# Substitutions in a minibinder against a Lactobacillus SnoaL-like protein

The target is a SnoaL-like domain-containing protein from Lactobacillus, and the sequence shown may be just one domain of it. Its binding site is a stretch of β-strands bearing hydrophobic side chains, bordered by charged residues and loops.

Target sequence: MKKEIISEYFQSWLDKNSKVIKDNFDDKAVYSECYGPIYRNKKEILAWFSDWNEKGTVLVWTIKRIIIIHQTGIVEWHFKCDYLNKISEFDGVSLIDFNLEDKIICIKEFESKSDHYYPYSQN

Starting design, an 88-residue minibinder: FYLEDQDVSRDDENPEVLIYLLKIRDDDGNRFEALVILRINGRVSPFVNSEAGKAFHDLLADAAAERAERGPVTPADLQRIIDRLLRR

In silico complex, binder last:
């Protein structure tokens, strides 16, 4: 089921366990990071997973909401990591396409750029 | 900014939730995509996939927040905001 695969994929980064990628990504899956690299197949995605986790740690990757539209999942999330001793934290969304066998064939990541604030003071 | 493509989809489980995928070009020729969620409560959440989209993100968020002062943003309201910010 798509929502379960999505949840397990997000959790795999917290667990540093590539099994979900090995089992649930199509061999030719394409992964586009927000503002950055594109990985053109599962081998490149697995290499990225390994290389990234040698240099950093995902501290938070919390799913806020999953929206399913046919064979596409739109996943709202909050992300926090320590990478090369720098903390990054932001909100984002992933557009995840599945094939008819429910293997992931494409992920695109998008980021929110506005900081949230309370425009009105409390008494 | 120039609109190159617009796709509008609905959440299968909550058809009142709309997802806009916009392909946009700026005046310098940089291309980016914006994913905009119109929620059941009329809140608008924009997301972008490029540095070139930061200004558009902020303009859309501000326009939606301003419109929300008069009640929940409707699909027609959001389309009017998009049409104002993007040229053909």
């Amino acid at each position: 089921m798509k929502k379960e695969i999505i949840s397990e994929y997000f959790q795999s980064w917290l667990d540093k366990n590539s099994k979900v990628i090995k089992d649930n990504f199509d061999d030719k899956a394409v992964y586009s990071e927000c503002y950055g690299p594109i990985y053109r197949n599962k081998k490149e995605i697995l290499a990225w997973f390994s290389d990234w986790n040698e240099k950093g740690t995902v501290l938070v990757w919390t799913i806020k909401r999953i929206i399913i539209i046919h064979q596409t999942g739109i996943v709202e999330w909050h992300f926090k990591c320590d990478y090369l001793n720098k903390i990054s934290e932001f909100d984002g969304v992933s557009l995840i396409d599945f094939n008819l066998e429910d293997k992931i064939i494409c992920i695109k990541e998008f980021e929110s750029k506005s900081d949230h604030y309370y425009p009105y003071s409390q008494n | 900014f120039y609109l190159e493509d617009q796709d509008v989809s609905r959440d299968d489980e909550n058809p009142e939730v709309l997802i806009y995928l916009l392909k946009i070009r700026d005046d310098d020729g940089n291309r980016f995509e914006a994913l905009v969620i119109l929620r059941i409560n009329g809140r608008v959440s924009p997301f972008v996939n490029s540095e070139a989209g930061k200004a558009f993100h902020d303009l859309l968020a501000d326009a939606a927040a301003e419109r929300a002062e008069r009640g929940p943003v409707t699909p027609a309201d959001l389309q009017r905001i998009i049409d104002r910010l993007l040229r053909r």

The target's Ile67, Ile69, Ile74, Val93 and Phe110 offer a nonpolar surface, with Lys3, Arg65, Glu76 and Lys108 supplying charges. The binder covers this area with strands and loops, while its first helix meets the target loop from Ser112 to Ser114.

Every structure and binding effect described here is computed rather than measured. Each step makes one substitution in the binder and compares it with the working design, meaning the best variant so far.

## Step 1: Arg39Met

Q: In the binder's third strand, Arg39 forms a salt bridge with the target's Glu76 but lies near its like-charged Arg65. What would you expect Arg39Met to do to binding strength?

A: Probably nothing, by the prediction, so Arg39 stays. Methionine rests against target Arg65, while the bridge and binder Ile37's contact with Glu76 disappear. Relief from repulsion may offset those losses.

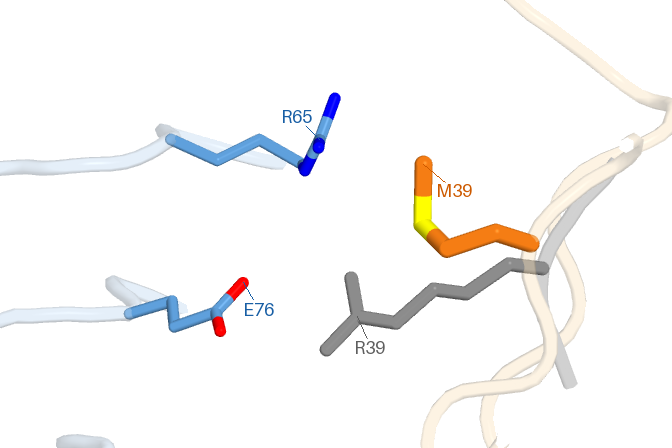
Arg39Met beside target Arg65 and Glu76, with the old side chain gray, the new one orange and target residues blue. Throughout, dashed lines are the polar contacts of just the one model drawn; a bond that most other predictions lack is treated as absent in the text.

## Step 2: Ile19Val

Q: Ile19, in the binder's second strand, lies against the target's Ile67 and Ile69. How does Ile19Val affect recognition of the target?

A: Predicted recognition improves, and Val19 is carried forward. Valine keeps both contacts and adds target Ile74, while binder Val17 now meets Ile67. The smaller side chain may let these hydrophobic surfaces settle closer together.

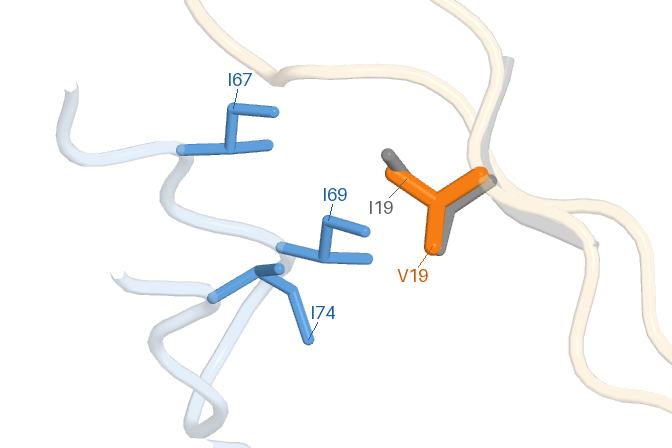
Ile19Val with target Ile67, Ile69 and Ile74.

## Step 3: Glu13His

Q: The binder's loop residue Glu13 makes a salt bridge with target Lys3. Would Glu13His hurt how the binder sticks?

A: No, the prediction shows no real effect, and Glu13 stays. Histidine only grazes Lys3, suggesting that this bridge contributes little.

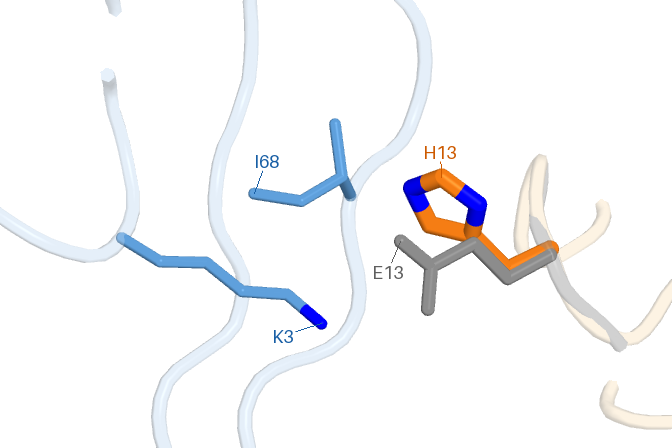
Glu13His near target Lys3 and Ile68.

## Step 4: Ile40Glu

Q: Ile40 sits in a binder loop and has no lasting contact with the target. Does Ile40Glu affect binding?

A: It seems to: modelled binding improves, and Glu40 joins the working design. It forms a salt bridge with target Arg65, and binder Leu21 gains contact with target Leu95. A negative charge plausibly suits this spot, where binder Arg39 and target Arg65 bring positive charges together.

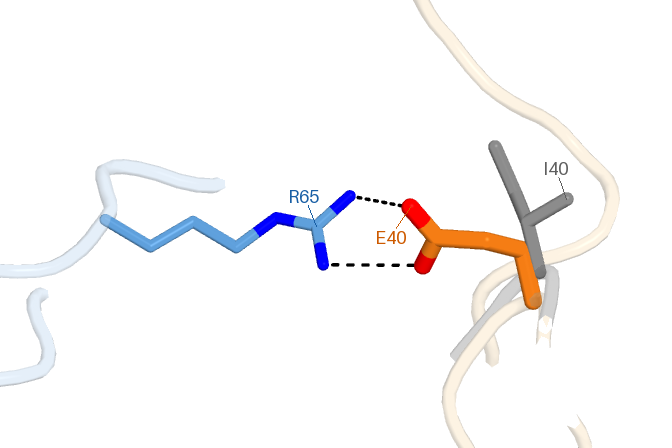
Ile40Glu beside target Arg65.

## Step 5: Ala65Thr

Q: Ala65, in the binder's first helix, has no consistent target partner. What should Ala65Thr do to binding strength, if anything?

A: Probably nothing, as computed, so alanine remains. Threonine finds no partner either, which likely explains the indifference.

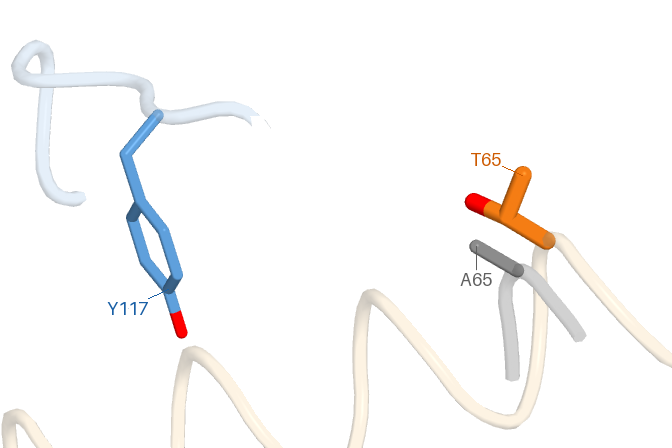
Ala65Thr with target Tyr117.

## Step 6: Arg70Glu

Q: Further along that helix, Arg70 also lacks a stable target contact. What does the charge reversal Arg70Glu mean for recognition?

A: Modelled recognition looks essentially the same, and Arg70 stays. Binder Asp58 gains a hydrogen bond to target Ser114, but the glutamate itself appears too distant for its charge to matter.

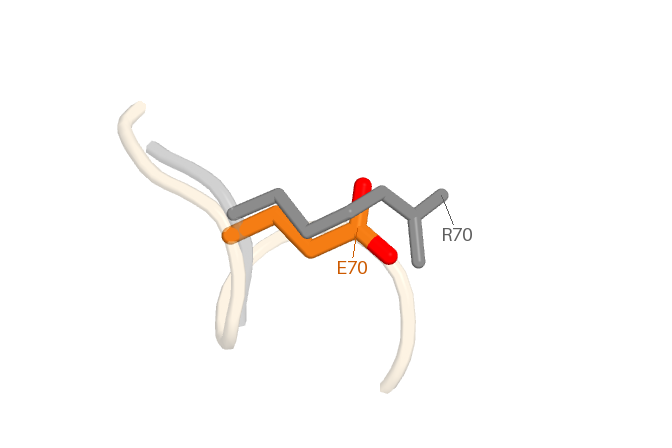
Arg70Glu, with no target residue close enough to draw.

## Step 7: Glu69Val

Q: The neighbouring binder residue, Glu69, does not reliably touch the target. Would Glu69Val hurt the binder's hold?

A: No, no real effect is predicted, and Glu69 is retained. Valine just brushes target Tyr120, probably too lightly to bury useful hydrophobic surface.

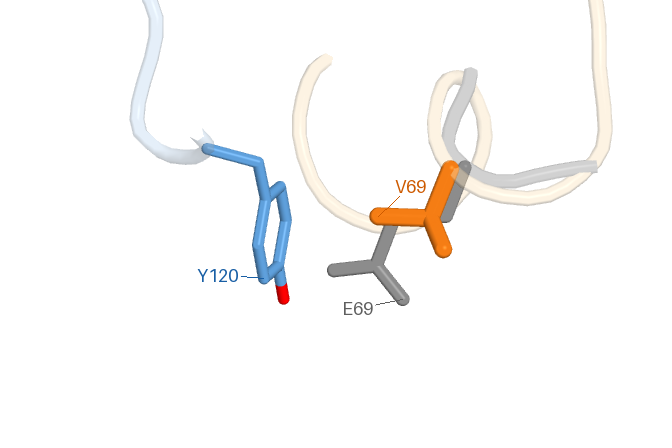
Glu69Val near target Tyr120.

## Step 8: Ser50Met

Q: In the working design, loop residue Ser50 only skims target Tyr35. Tell me whether Ser50Met affects binding.

A: It doesn't appear to in the prediction, so serine stays. Methionine's contact with Tyr35 is similarly faint. Binder Asn49 gains a backbone hydrogen bond with that tyrosine, and binder Asp58 a salt bridge with target Lys113, yet these bring no evident benefit.

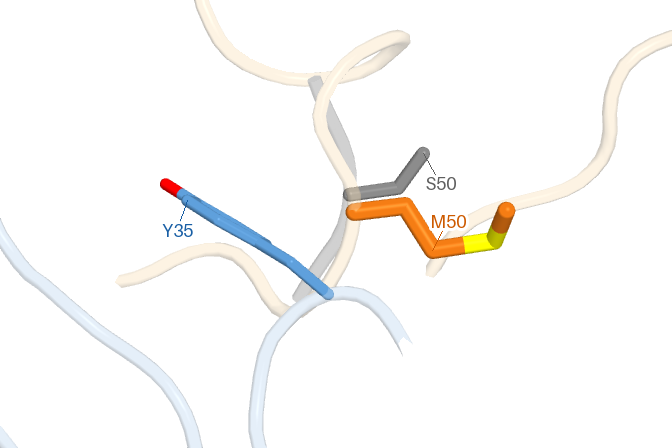
Ser50Met beside target Tyr35.

## Step 9: His57Thr

Q: His57, in the binder's first helix, leans on target Ser112 and Lys113 and hydrogen-bonds to the latter's backbone. What would you expect His57Thr to do to binding strength?

A: Probably nothing, according to the modelling, and His57 remains. Threonine keeps none of these contacts reliably, which suggests that they are dispensable.

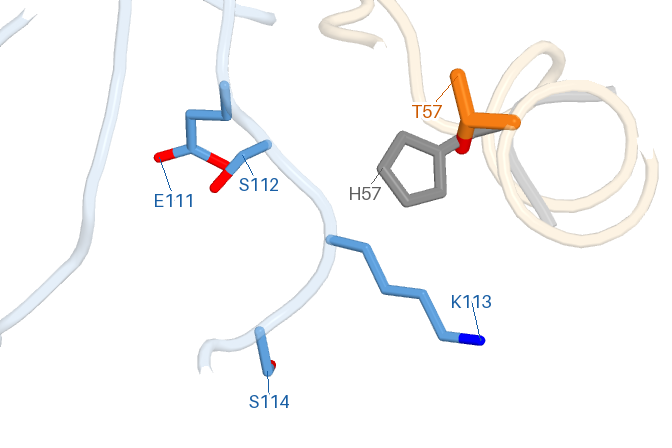
His57Thr with target Glu111, Ser112, Lys113 and Ser114.

## Step 10: Glu69Tyr

Q: The binder's helical Glu69 has no regular partner on the target. Could you explain the effect of Glu69Tyr on recognition?

A: Predicted recognition is essentially unchanged, so Glu69 stays. Tyrosine makes only glancing contact with target Pro119. As with valine, the position seems too peripheral to matter.

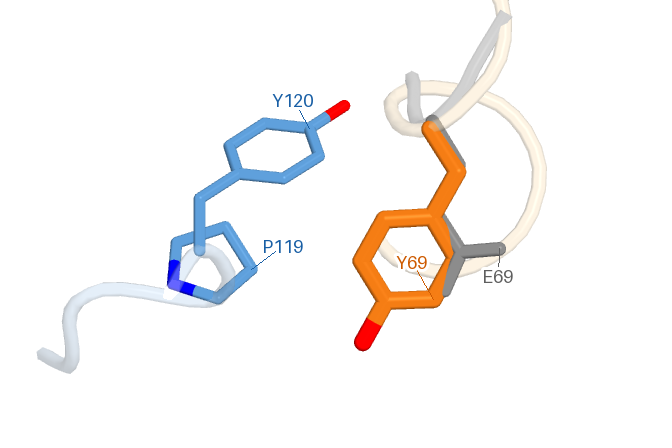
Glu69Tyr near target Pro119 and Tyr120.

## Step 11: His57Leu

Q: Binder His57 touches target Ser112 and Lys113, with a hydrogen bond to the Lys113 backbone. Would His57Leu hurt how the binder sticks?

A: No, it is expected to make little difference, and histidine is kept. Leucine still meets Lys113 but cannot supply the hydrogen bond. Together with the threonine result, this implies a tolerant position.

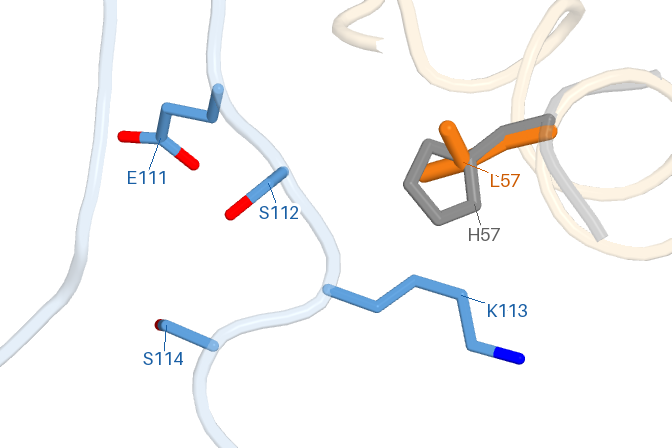
His57Leu alongside target Glu111, Ser112, Lys113 and Ser114.

## Step 12: Val17Trp

Q: Val17, in a binder loop, rests on target Ile67. Does Val17Trp affect binding?

A: It seems to: computed binding weakens, so Val17 stays. Tryptophan reaches target Arg65 as well as Ile67, and binder Phe47 adds target Asp91. However, binder Ser9 leaves target Ile69, and binder Asp12 loses its packing and backbone hydrogen bond with target Ile68. The bulky ring may pry this edge of the interface apart.

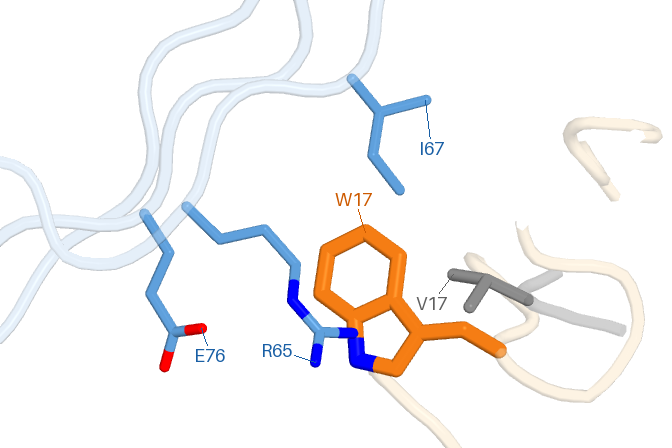
Val17Trp with target Arg65, Ile67 and Glu76.

## Step 13: Ala61Tyr

Q: Ala61, in the binder's first helix, makes no sustained target contact. What might Ala61Tyr do to binding strength?

A: Probably nothing, by the prediction, and alanine remains. Tyrosine settles against target Ser114, and binder Asp58 forms a salt bridge with target Lys113. Extra contacts along this polar loop seem to be worth little.

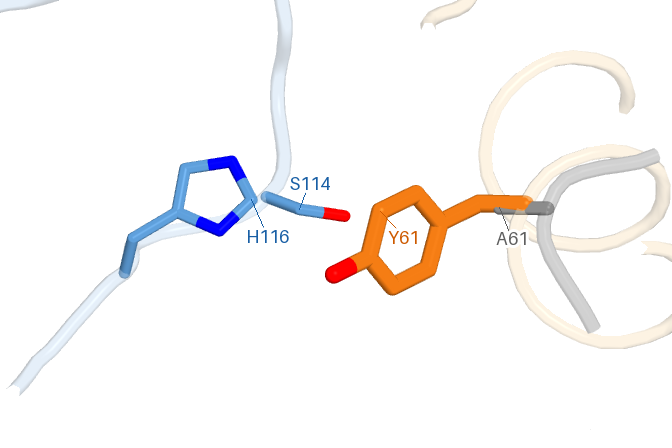
Ala61Tyr near target Ser114 and His116.

## Step 14: Asp11Pro

Q: Asp11, in the loop after the binder's first strand, lies against target Ile67. How does Asp11Pro affect recognition?

A: Predicted recognition suffers greatly, and the substitution is dropped. Proline touches target Ile67 and Ile69, but binder Asp12 loses its backbone hydrogen bond with target Ile68 and its packing against Ile68 and Ile69. Proline restricts backbone geometry and likely bends the loop away from that pairing.

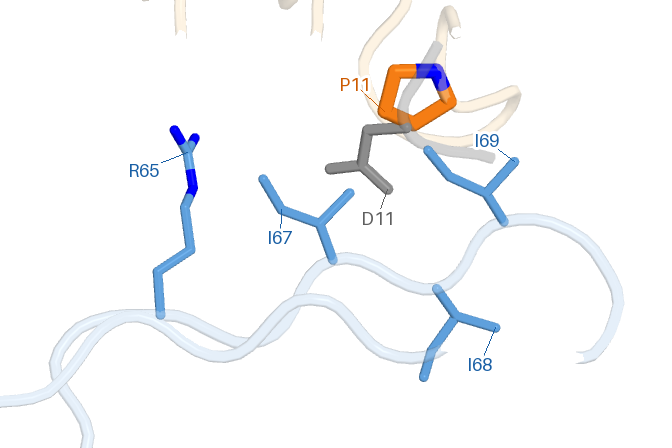
Asp11Pro with target Arg65, Ile67, Ile68 and Ile69.

## Step 15: Phe47Gln

Q: Phe47, in the binder's fourth strand, nestles among target Gly92, Val93, Phe110, Glu111 and Ser112. Would Phe47Gln hurt the binder's hold?

A: Yes, it's predicted to hurt, so Phe47 stays. Glutamine keeps only the Val93 and Phe110 contacts. It apparently gives up the ring's broad coverage without gaining a compensating interaction.

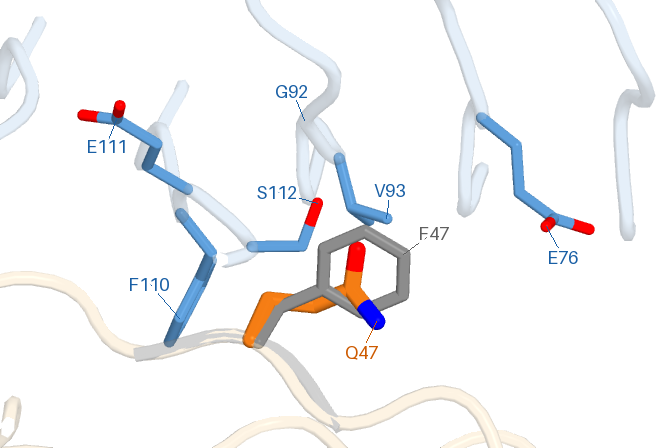
Phe47Gln among target Glu76, Gly92, Val93, Phe110, Glu111 and Ser112.

## Step 16: Glu33Val

Q: Glu33, in the binder's third strand, forms a salt bridge with target Lys108 and touches target Phe110. Tell me whether Glu33Val affects binding.

A: It seems to: modelled binding weakens, and Glu33 is retained. Valine still meets Phe110, but the bridge goes, as do the contacts of binder Leu21 with Phe110 and binder Leu35 with target Leu95. These losses likely outweigh new contacts from binder Val48 and Glu51 to target Lys113.

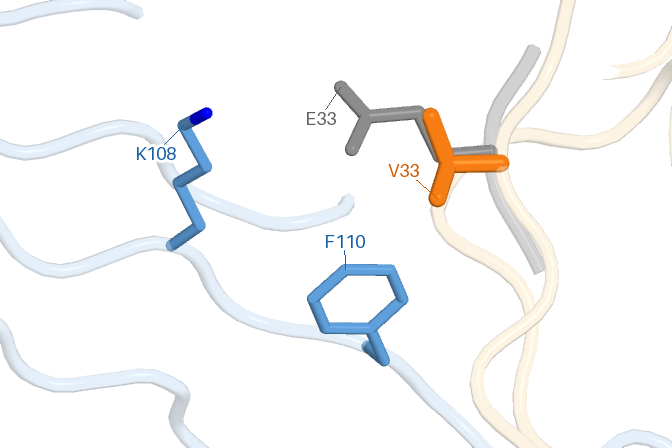
Glu33Val beside target Lys108 and Phe110.

## Step 17: Asn14Val

Q: The binder's loop residue Asn14 scarcely reaches target Arg65. What would you expect Asn14Val to do to binding strength?

A: Probably nothing, as modelled, so Asn14 stays. Valine likewise only grazes Arg65, presumably too lightly to count. A salt bridge appears between binder Glu51 and target Lys113 without evident gain.

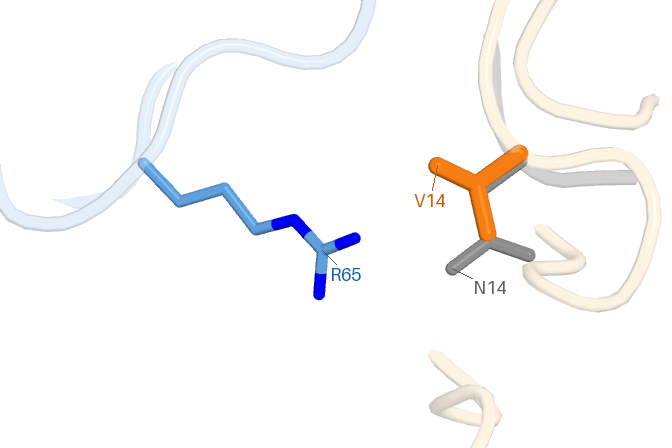
Asn14Val near target Arg65.

## Step 18: Phe47Asn

Q: Binder Phe47 spans target Gly92, Val93 and the stretch from Phe110 to Ser112. What does Phe47Asn do to recognition?

A: Computed recognition looks essentially the same, and Phe47 remains. Asparagine contacts Val93, Phe110 and Ser112 and hydrogen-bonds to Ser112, while binder Leu21 loses target Leu95. That hydrogen bond, which glutamine lacks, may make up for the reduced packing.

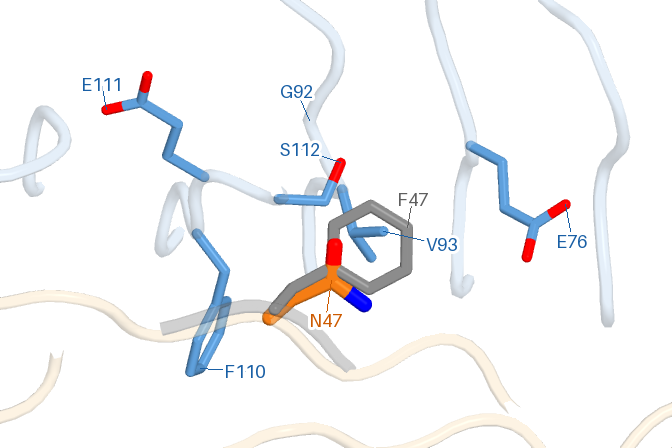
Phe47Asn among target Glu76, Gly92, Val93, Phe110, Glu111 and Ser112.

## Step 19: Asp11Ala

Q: The binder's loop residue Asp11 sits against target Ile67. Would Asp11Ala hurt how the binder sticks?

A: No, it is actually predicted to help, and Ala11 is carried forward. Alanine only brushes target Ile67, Ile68 and Ile69, and binder Val19 loses Ile67, so the contacts do not explain the gain. Perhaps alanine removes a charge from hydrophobic surroundings while, unlike proline, preserving binder Asp12's backbone pairing.

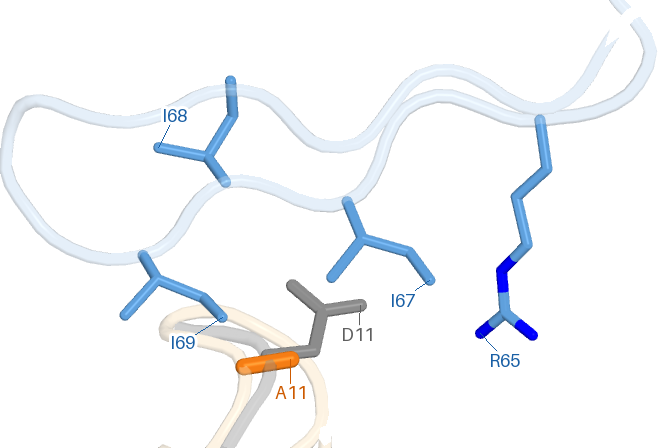
Asp11Ala with target Arg65, Ile67, Ile68 and Ile69.

## The design with Asp11Ala, Ile19Val and Ile40Glu

The best design in the series combines these three substitutions. Its predicted binding is far better than that of the starting design, and its interface is modelled with confidence.

Final sequence: FYLEDQDVSRADENPEVLVYLLKIRDDDGNRFEALVILRENGRVSPFVNSEAGKAFHDLLADAAAERAERGPVTPADLQRIIDRLLRR

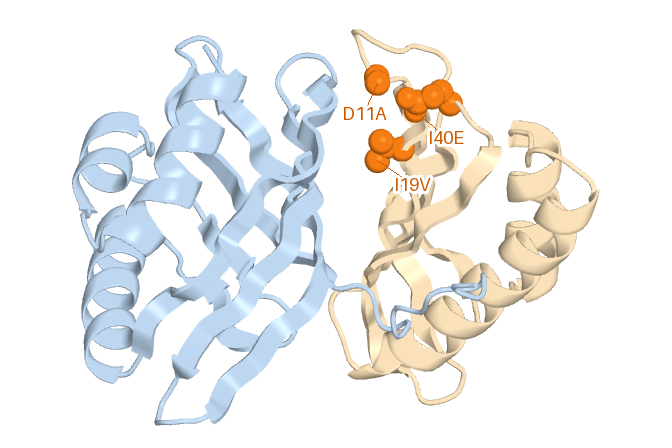
The final complex, with the target pale blue, the binder pale orange and the side chains that differ from the start as orange spheres.

## What this target wants from a binder

The predictions favor well-fitted hydrophobic side chains over the target's strands. Binder Val19 covers target Ile69 and Ile74, and does better there than isoleucine. Binder Leu21, Leu35 and Phe47 together cover target Val93, Leu95 and Phe110. Binder position 47 accepts either the aromatic ring or an asparagine that hydrogen-bonds to target Ser112, but glutamine fares worse.

Around this surface, they favor glutamate at binder positions 33 and 40, opposite target Lys108 and Arg65 respectively. The salt bridge to target Lys3 appears less important, and the substitutions tried in the binder's first helix make no clear difference.

They also favor alanine over aspartate at binder position 11, with an intact backbone hydrogen bond between binder Asp12 and target Ile68. Proline at binder position 11 and tryptophan at 17 are best avoided: each adds local contact but disrupts that pairing, and predicted binding falls.